A lone histidine, the only aromatic residue in the site, sits on a strand between helices that mix exposed hydrophobic side chains with acidic ones. This surface belongs to a response regulatory domain-containing protein from Bacteroidota, and the binder is a nanobody of 114 residues. Every structure and every change in binding described here is a computed prediction, unconfirmed by measurement.

Target sequence: MKKGKVILIVDDNLNFVDRMISLLEEEANISHTVVATDFEEAKIQLNLENPDVVLLDINLPGKNGIEILKHIREKNYQCEVIMITNHFDEYYRQQCFDLGAKHFIDKSNDFGKVPSIIRESAVAN

Starting nanobody: QVQLQESGGGLVQAGGSLRLSCAASGSISSNDAMGWYRQAPGKQREFVAISGKVYTSIAGSVKGRFTISRDNAKNTVYLQMNSLEPEDTAVYYCNVVSPGQVYWGQGTQVTVSA

A model of the two together, with the target as the first chain:
């Protein structure tokens, strides 16, 4: 079997985080999941855990999730970024794709798609 | 700043159990994640378990054998290690992940004999 994926969730909505962790617990291809609730914690978790997949919300306290996406590109992390948000401005969507996000999905309506997107992701490293 | 003190390591026969403790002192919040990593000789440090405010995560390689728990009143995280195997032999490190910084303990040796 392939080594399980390390997942980083970046979101300050703790109820959403709890629901996402519960959804992902059923996935045999996940090694472990870690969480960051703001930009500074996300930088630490990226370095500490070297995640394969990042689930990234735009609306965060302080610097927003687009700043985290810029940081990922700037530091050349090899993770796949899935934007998962209720913030659907087409400008933001296009900006995220230009910065290298692979998916941009609706937090409320597409929540259940996350496991399949992770299963289809190439395992980095 | 945060200081971490691990305890509970030692020598144990395969199949045995140990409980590691890590007490944090200093400027720590109940929202800060506390976790365990381990490093065997000649290997990279590997994730074991983490306890965050709303989540816990345990490495698949030890799931079902190891359990993490936390006492926020004592700022202490515990790692219960059951059904120990020689491959679990390592120095076990506690950490605290705070905004902007990671703090590490000095480590405690766990040795599992056949």
């Amino acid at each position: 079997m392939k080594k399980g994926k390390v997942i980083l969730i970046v979101d300050d909505n703790l109820n959403f985080v709890d629901r996402m962790i519960s959804l992902l617990e059923e996935e045999a291809n996940i090694s472990h999941t870690v969480v960051a609730t703001d930009f500074e914690e996300a930088k630490i978790q990226l370095n500490l855990e070297n995640p394969d997949v990042v689930l990234l919300d735009i609306n965060l306290p302080g610097k927003n999730g687009i700043e985290i996406l810029k940081h990922i590109r700037e530091k050349n992390y090899q993770c796949e970024v899935i934007m998962i948000t209720n913030h659907f401005d087409e400008y933001y969507r296009q900006q995220c794709f230009d910065l290298g996000a692979k998916h941009f999905i609706d937090k409320s309506n597409d929540f259940g798609k996350v496991p399949s997107i992770i299963r289809e992701s190439a395992v980095a490293n | 700043q945060v200081q971490l003190q691990e305890s509970g390591g030692g020598l144990v026969q395969a199949g045995g159990s140990l409980r590691l403790s890590c007490a944090a002192s200093g400027s720590i919040s109940s929202n800060d994640a506390m976790g365990w990593y381990r490093q065997a000789p000649g290997k990279q440090r590997e994730f074991v378990a983490i306890s965050g405010k709303v989540y816990t995560s345990i490495a698949g390689s030890v799931k079902g054998r190891f359990t993490i728990s936390r006492d926020n009143a004592k700022n202490t995280v515990y790692l219960q290690m059951n059904s120990l195997e020689p491959e679990d032999t390592a120095v076990y490190y506690c950490n605290v992940v705070s905004p902007g910084q990671v703090y590490w303990g000095q480590g405690t040796q766990v040795t599992v004999s056949a």

Residues are numbered sequentially along each chain, without an antibody numbering scheme. In the starting model, the binder's CDR2 covers one side of the site: K53 and V54 meet target L14, Y55 lies against target I21, V34 and V35, and Y55 and S57 form hydrogen bonds to the strand's backbone. In CDR3, V102 rests on target I44. The framework joins in, with F47 against target H32, Y37 and W104 against target L48, and a hydrogen bond from Y37 to target E49.

Each variant is made from the best design so far, called the working design, and compared with it. Mutations are always in the binder.

## Variant 1: V102->M

Methionine replaces the CDR3 valine that rests on target I44. What follows for predicted binding is severe impairment.

The model cannot place this variant reliably, so there are no new contacts to read. A short, branched side chain may fit against the helix better than a long, flexible one. V102 stays.

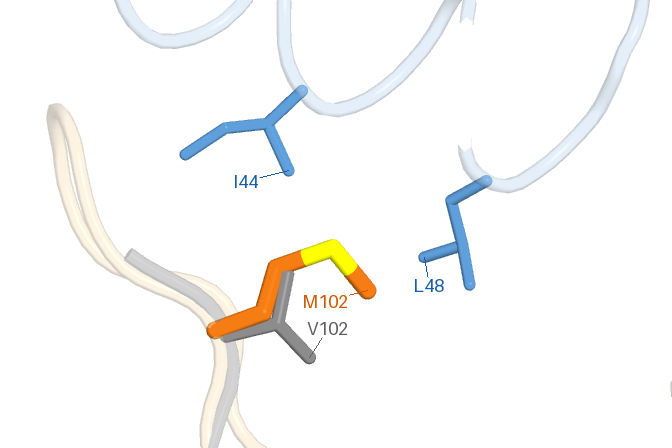
V102->M is overlaid on the earlier pose beside target I44 and L48, with the old side chain gray, the new one orange and target residues blue. Here and below, any dashes link polar atoms that lie close in one sampled model; the text counts only contacts that most of the models share.

## Variant 2: V97->I

V97, in CDR3, only grazes target E41, I44, Q45 and L48. The prediction is that isoleucine here strengthens binding.

I97 now sits against target L48. It keeps valine's branching and adds one carbon, probably enough to close a small hydrophobic gap. The working design takes on I97.

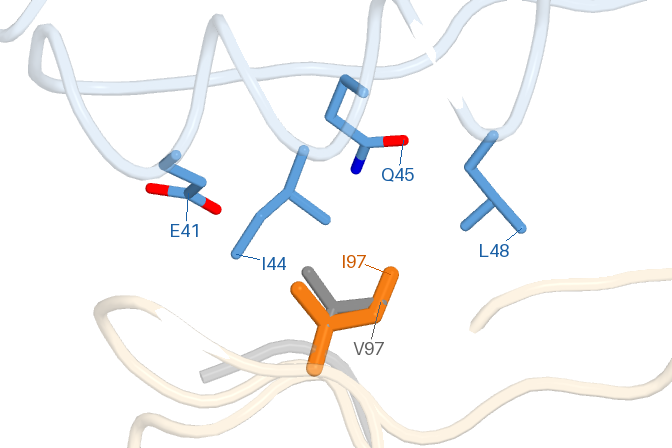
V97->I is shown with target E41, I44, Q45 and L48.

## Variant 3: S57->L and S98->T

S57, in CDR2, forms a hydrogen bond to the backbone of target T33, while S98, in CDR3, brushes target I44. With both mutations in place, the target is expected to be engaged far worse than by the working design.

No dependable pose emerges. Leucine cannot make serine's side-chain hydrogen bond, which is a plausible cause, although S98->T may share the blame. Both serines stay.

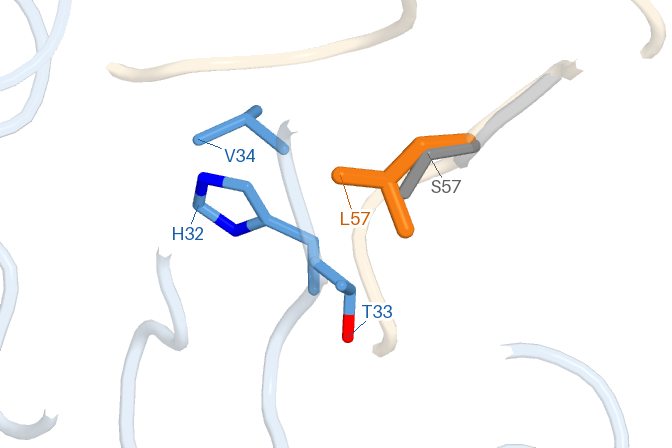
S57->L is overlaid on the earlier pose beside target H32, T33 and V34.

## Variant 4: I58->L

I58, in CDR2, makes only faint contact with target S31 and H32. With leucine here, computed affinity falls sharply.

The binder's placement becomes uncertain, and such marginal contacts do not explain why merely moving a branch point costs so much. I58 is retained.

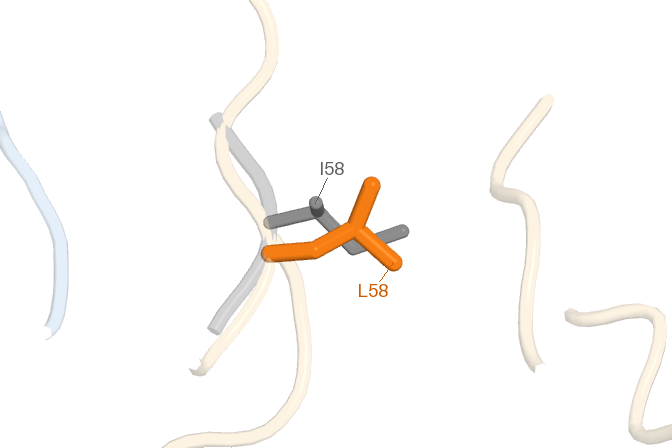
I58->L is shown with no target residue near enough to draw.

## Variant 5: G100->T

Threonine replaces a CDR3 glycine that skims target E40 and I44. The modelled consequence is impaired binding.

T100 still skims target I44 and gains nothing else. Glycine allows backbone shapes that a branched residue resists, so the loop may need that freedom. G100 stays.

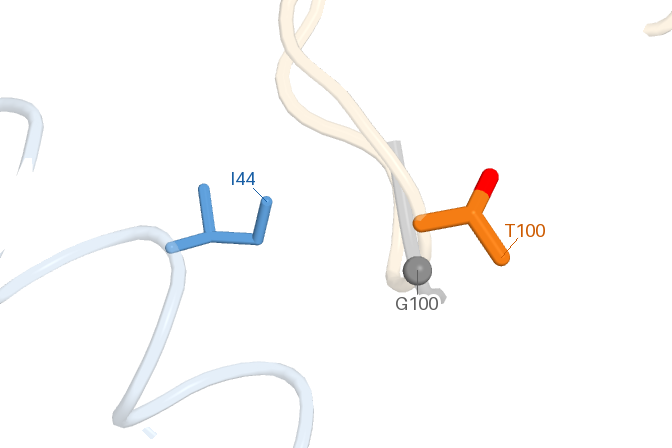
G100->T is shown beside target I44.

## Variant 6: Y55->M

Y55, in CDR2, lies across target I21, V34 and V35 and forms a hydrogen bond to the V35 backbone. Methionine here is predicted to weaken binding greatly.

The model finds no convincing arrangement for the complex. Methionine is hydrophobic but lacks both the broad ring and the hydroxyl, so it likely covers this patch poorly. The working design keeps Y55.

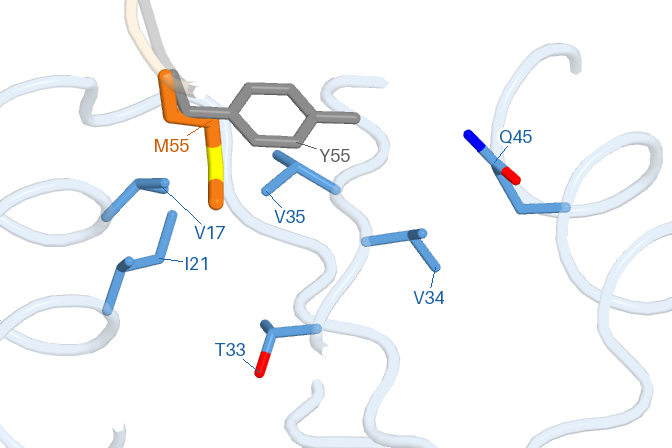
Y55->M is overlaid on the earlier pose among target V17, I21, T33, V34, V35 and Q45.

## Variant 7: G100->E

The CDR3 glycine near target E40 and I44 now becomes glutamate. In the prediction, the target is engaged far worse than by the working design.

There is no reliable pose to inspect. As with threonine, losing glycine may strain the loop, and a negative charge near target E40 could add repulsion. The mutation is dropped.

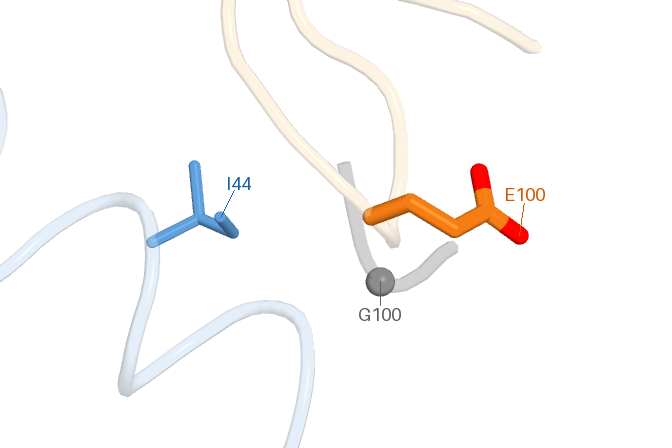
G100->E is shown beside target I44.

## Variant 8: I50->P

I50, at the start of CDR2, lightly contacts target Q45. With proline here, predicted affinity drops steeply.

The variant cannot be positioned with confidence. Proline restricts the backbone and removes its amide hydrogen, so it may distort the strand leading into the CDR2 contacts. I50 remains.

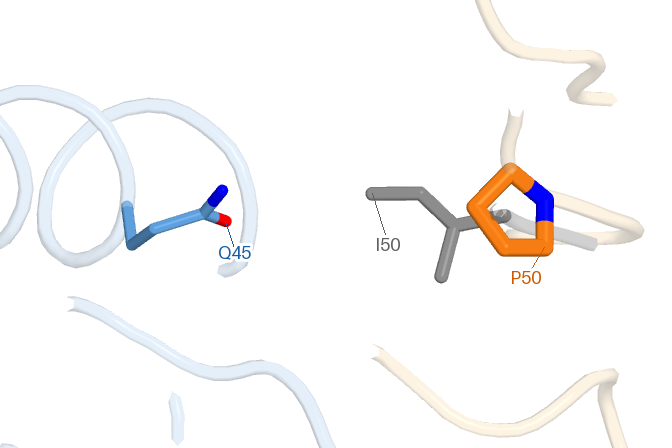
I50->P is shown beside target Q45.

## Variant 9: S57->N and V102->S

These mutations replace the CDR2 serine bonded to the backbone of target T33 and the CDR3 valine resting on target I44. What follows in the model is a large impairment of binding.

The pose is unresolved. Asparagine can form hydrogen bonds but may be too long for serine's place, while serine offers target I44 little hydrophobic surface. Either could be responsible, and neither is kept.

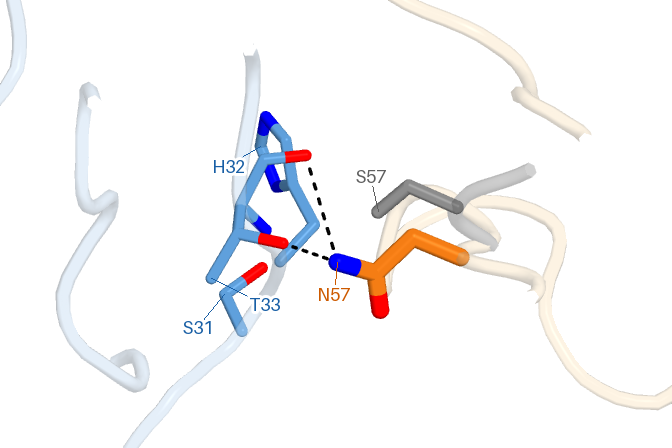
S57->N is shown with target S31, H32 and T33.

## Variant 10: T56->K

T56, in CDR2, has no consistent contact with the target. The prediction is that lysine here strengthens binding greatly.

K56 itself only brushes target D18, I21 and E25, but other contacts change. Binder Y55 gains contact with target L14 and V17, and binder F47 with target V34. Meanwhile Y55 loses its hydrogen bond to target V35, and binder I97 no longer rests on target L48.

A positive charge near the acidic D18 and E25 plausibly draws CDR2 toward their helix, since such attraction needs no tight contact. K56 joins I97 in the working design.

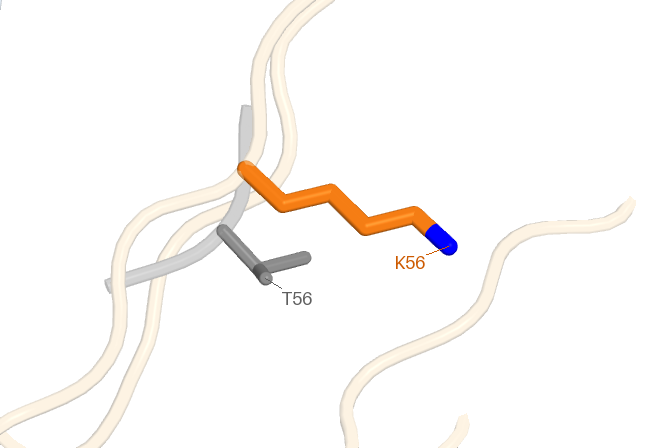
T56->K is shown with no target residue close enough to draw.

## Variant 11: N95->Q

N95, at the base of CDR3, just reaches target L48. With glutamine in place, modelled engagement of the target is far poorer than with the working design.

No trustworthy pose results, and the slight original contact does not account for the loss. The longer side chain might disturb the base of the loop. N95 stays.

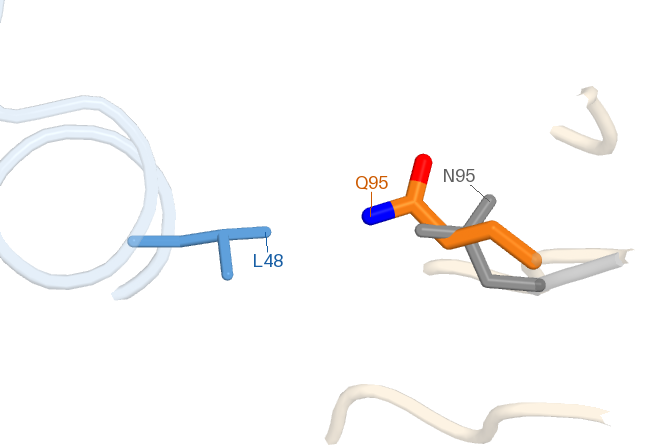
N95->Q is shown beside target L48.

## Variant 12: K56->I

K56, in CDR2, lies loosely against target D18, I21 and E25. With isoleucine here, expected affinity falls a long way.

I56 makes no lasting contact, and the earlier rearrangement reverses. Binder Y55 regains its bond to target V35 and binder I97 returns to target L48, while the contacts that Y55 and F47 had gained disappear. Threonine and isoleucine thus give the same pattern, which suggests that lysine's charge or reach is what matters. K56 is retained.

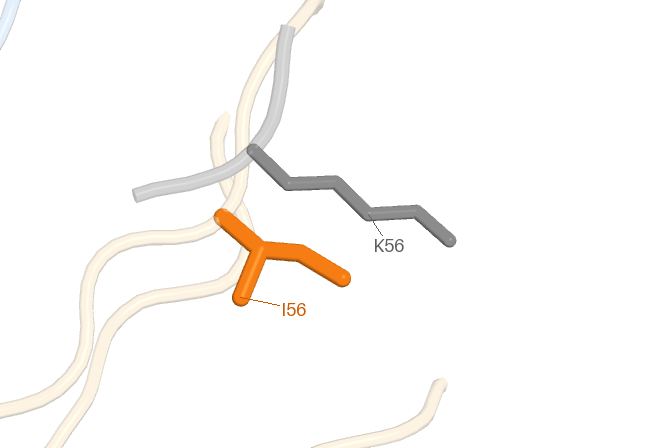
K56->I is shown with no target residue within drawing distance.

## Variant 13: A33->Q and K53->L

Binder A33, in CDR1, has no stable target contact, and K53, in CDR2, by now only grazes target L14. When both are changed, what follows for predicted binding is enhancement.

Q33 forms hydrogen bonds to target Q45 and the backbone of target V35, while L53 settles against target L14. Binder I50 also gains contact with target V34, and binder V54 with target D18.

Glutamine seems to reach polar groups that alanine cannot, and leucine is a natural partner for another leucine. Neither mutation is tested alone, so the credit cannot be divided. Both enter the working design.

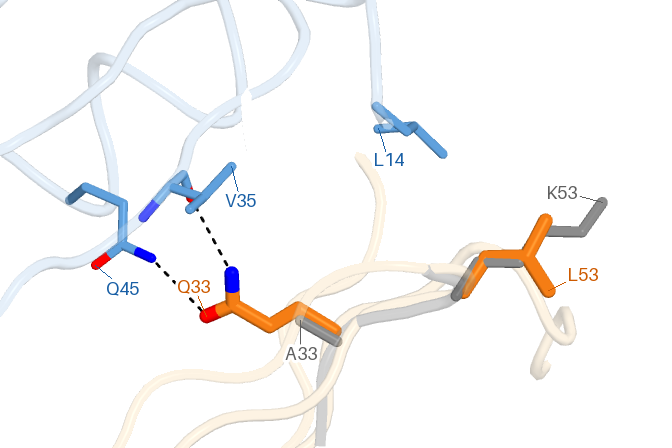
A33->Q and K53->L are shown with target L14, V35 and Q45.

## Variant 14: Q33->Y and Y55->V

Binder Q33 bonds to target V35 and Q45, and Y55 now spreads over target L14, V17, D18, I21 and V35. Together, these mutations are predicted to weaken binding severely.

The pose shifts. Y33 takes over much of the old tyrosine's patch, contacting target L14, V17, D18 and I21 with a hydrogen bond to D18, while V55 meets target D18, I21 and S22. Binder Y37 leaves target E49 to bond with target Q45, and binder I50 loses target V34. Binder Q44 and S57 gain packing against target L48 and T33, respectively.

The new contacts apparently cannot make up for the lost glutamine bonds and the displaced pose. Neither mutation is carried forward.

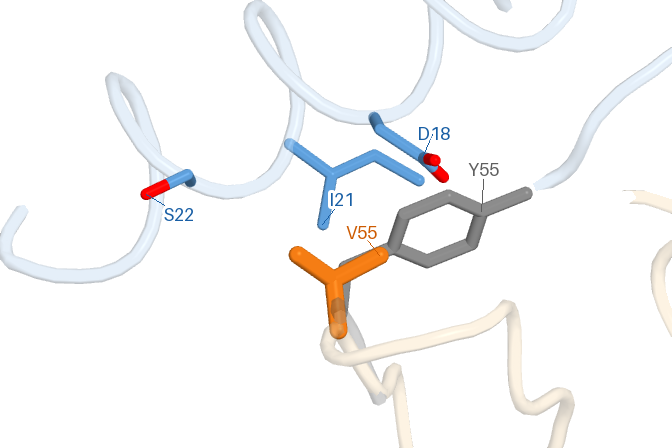
Y55->V is shown with target D18, I21 and S22, with the old binder overlaid on the new pose.

## Variant 15: Q33->I and S57->H

Binder Q33 bonds to target Q45 and the V35 backbone, while S57 bonds to the backbone of target T33 and also touches target I21. With both replaced, the target is predicted to be engaged far worse than by the working design.

The model settles on no clear pose. Isoleucine has no polar group to offer, and histidine may be too bulky beside the strand, though their effects cannot be separated. Q33 and S57 stay.

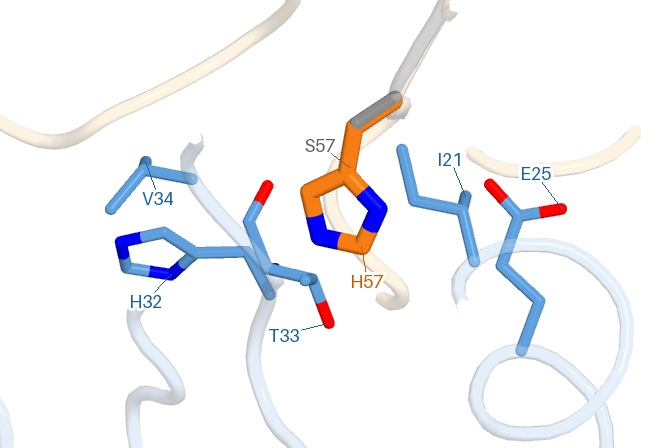
S57->H is overlaid on the earlier pose among target I21, E25, H32, T33 and V34.

## Variant 16: I97->L

In the working design, I97 of CDR3 now lies against target I44 and Q45. With leucine here, computed affinity stays about where it was.

L97 touches the same residues, suggesting that a hydrophobic side chain of this size serves with either branching. With no clear gain, I97 is kept.

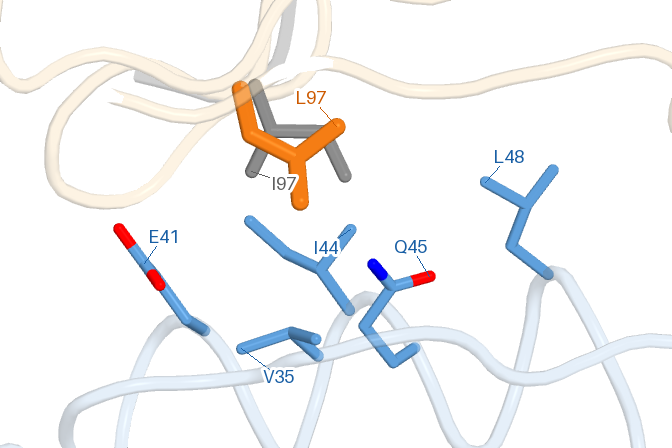
I97->L is shown with target V35, E41, I44, Q45 and L48.

## Variant 17: V54->L and Q101->E

V54, in CDR2, contacts target L14 and D18, and Q101, in CDR3, brushes target I44. Changing both has little net effect on predicted binding.

L54 keeps target L14 but loses D18, and E101 remains at the fringe of target I44. Both positions may be tolerant, or opposing effects may cancel. The working design is unchanged.

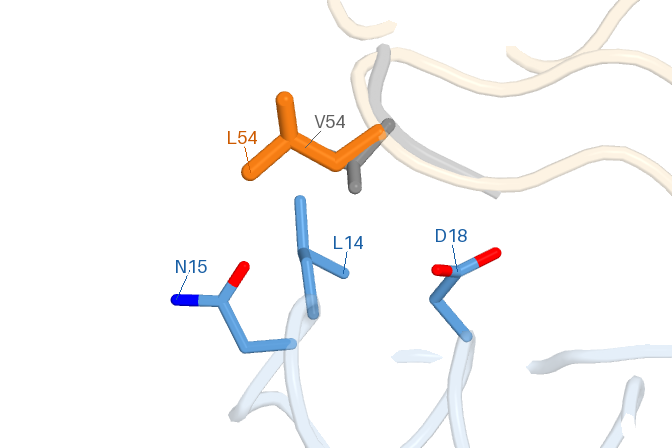
V54->L is shown with target L14, N15 and D18.

## What this target wants

The best design overall is variant 13, which carries A33->Q, K53->L, T56->K and V97->I. It is predicted to bind far better than the starting nanobody, and its interface is modelled with confidence.

Final sequence: QVQLQESGGGLVQAGGSLRLSCAASGSISSNDQMGWYRQAPGKQREFVAISGLVYKSIAGSVKGRFTISRDNAKNTVYLQMNSLEPEDTAVYYCNVISPGQVYWGQGTQVTVSA

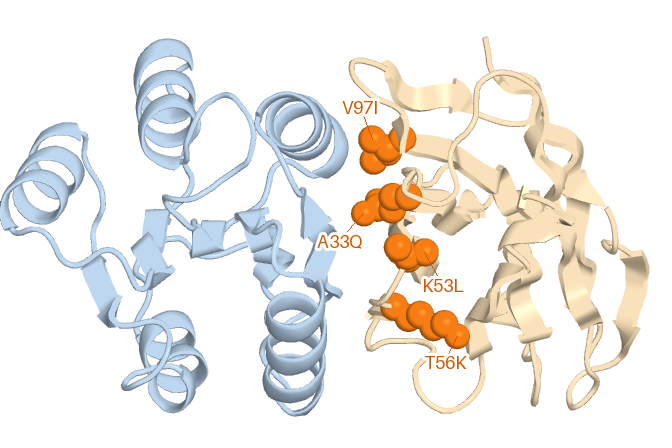
The whole final complex is shown with the target pale blue, the binder pale orange and the side chains that differ from the start as orange spheres.

Along the target's strand, the predictions favor polar side chains of suitable length: glutamine at binder position 33, reaching target V35 and the nearby Q45, and a small serine at 57, bonded to target T33. The evidence for both comes from paired mutations.

On the helix bearing target L14 and I21, they favor tyrosine at binder position 55, aliphatic residues at 53 and 54, and lysine at 56, near target D18 and E25. On the helix bearing target I44, they favor isoleucine or leucine at binder position 97 and a compact valine at 102.

The binder's framework completes the modelled interface, though no variant tests it. Y37 and W104 cover target L48, F47 lies against target H32 and V34, and Y37, G60 and K63 form hydrogen bonds to target E49, S31 and E25, respectively.

The predictions argue against removing the binder's ring at 55 or its charge at 56, enlarging 57, putting proline at 50, or replacing G100, especially with an acidic residue. They also favor leaving I58 and N95 alone, since even conservative mutations at these lightly contacting positions carry a large computed cost.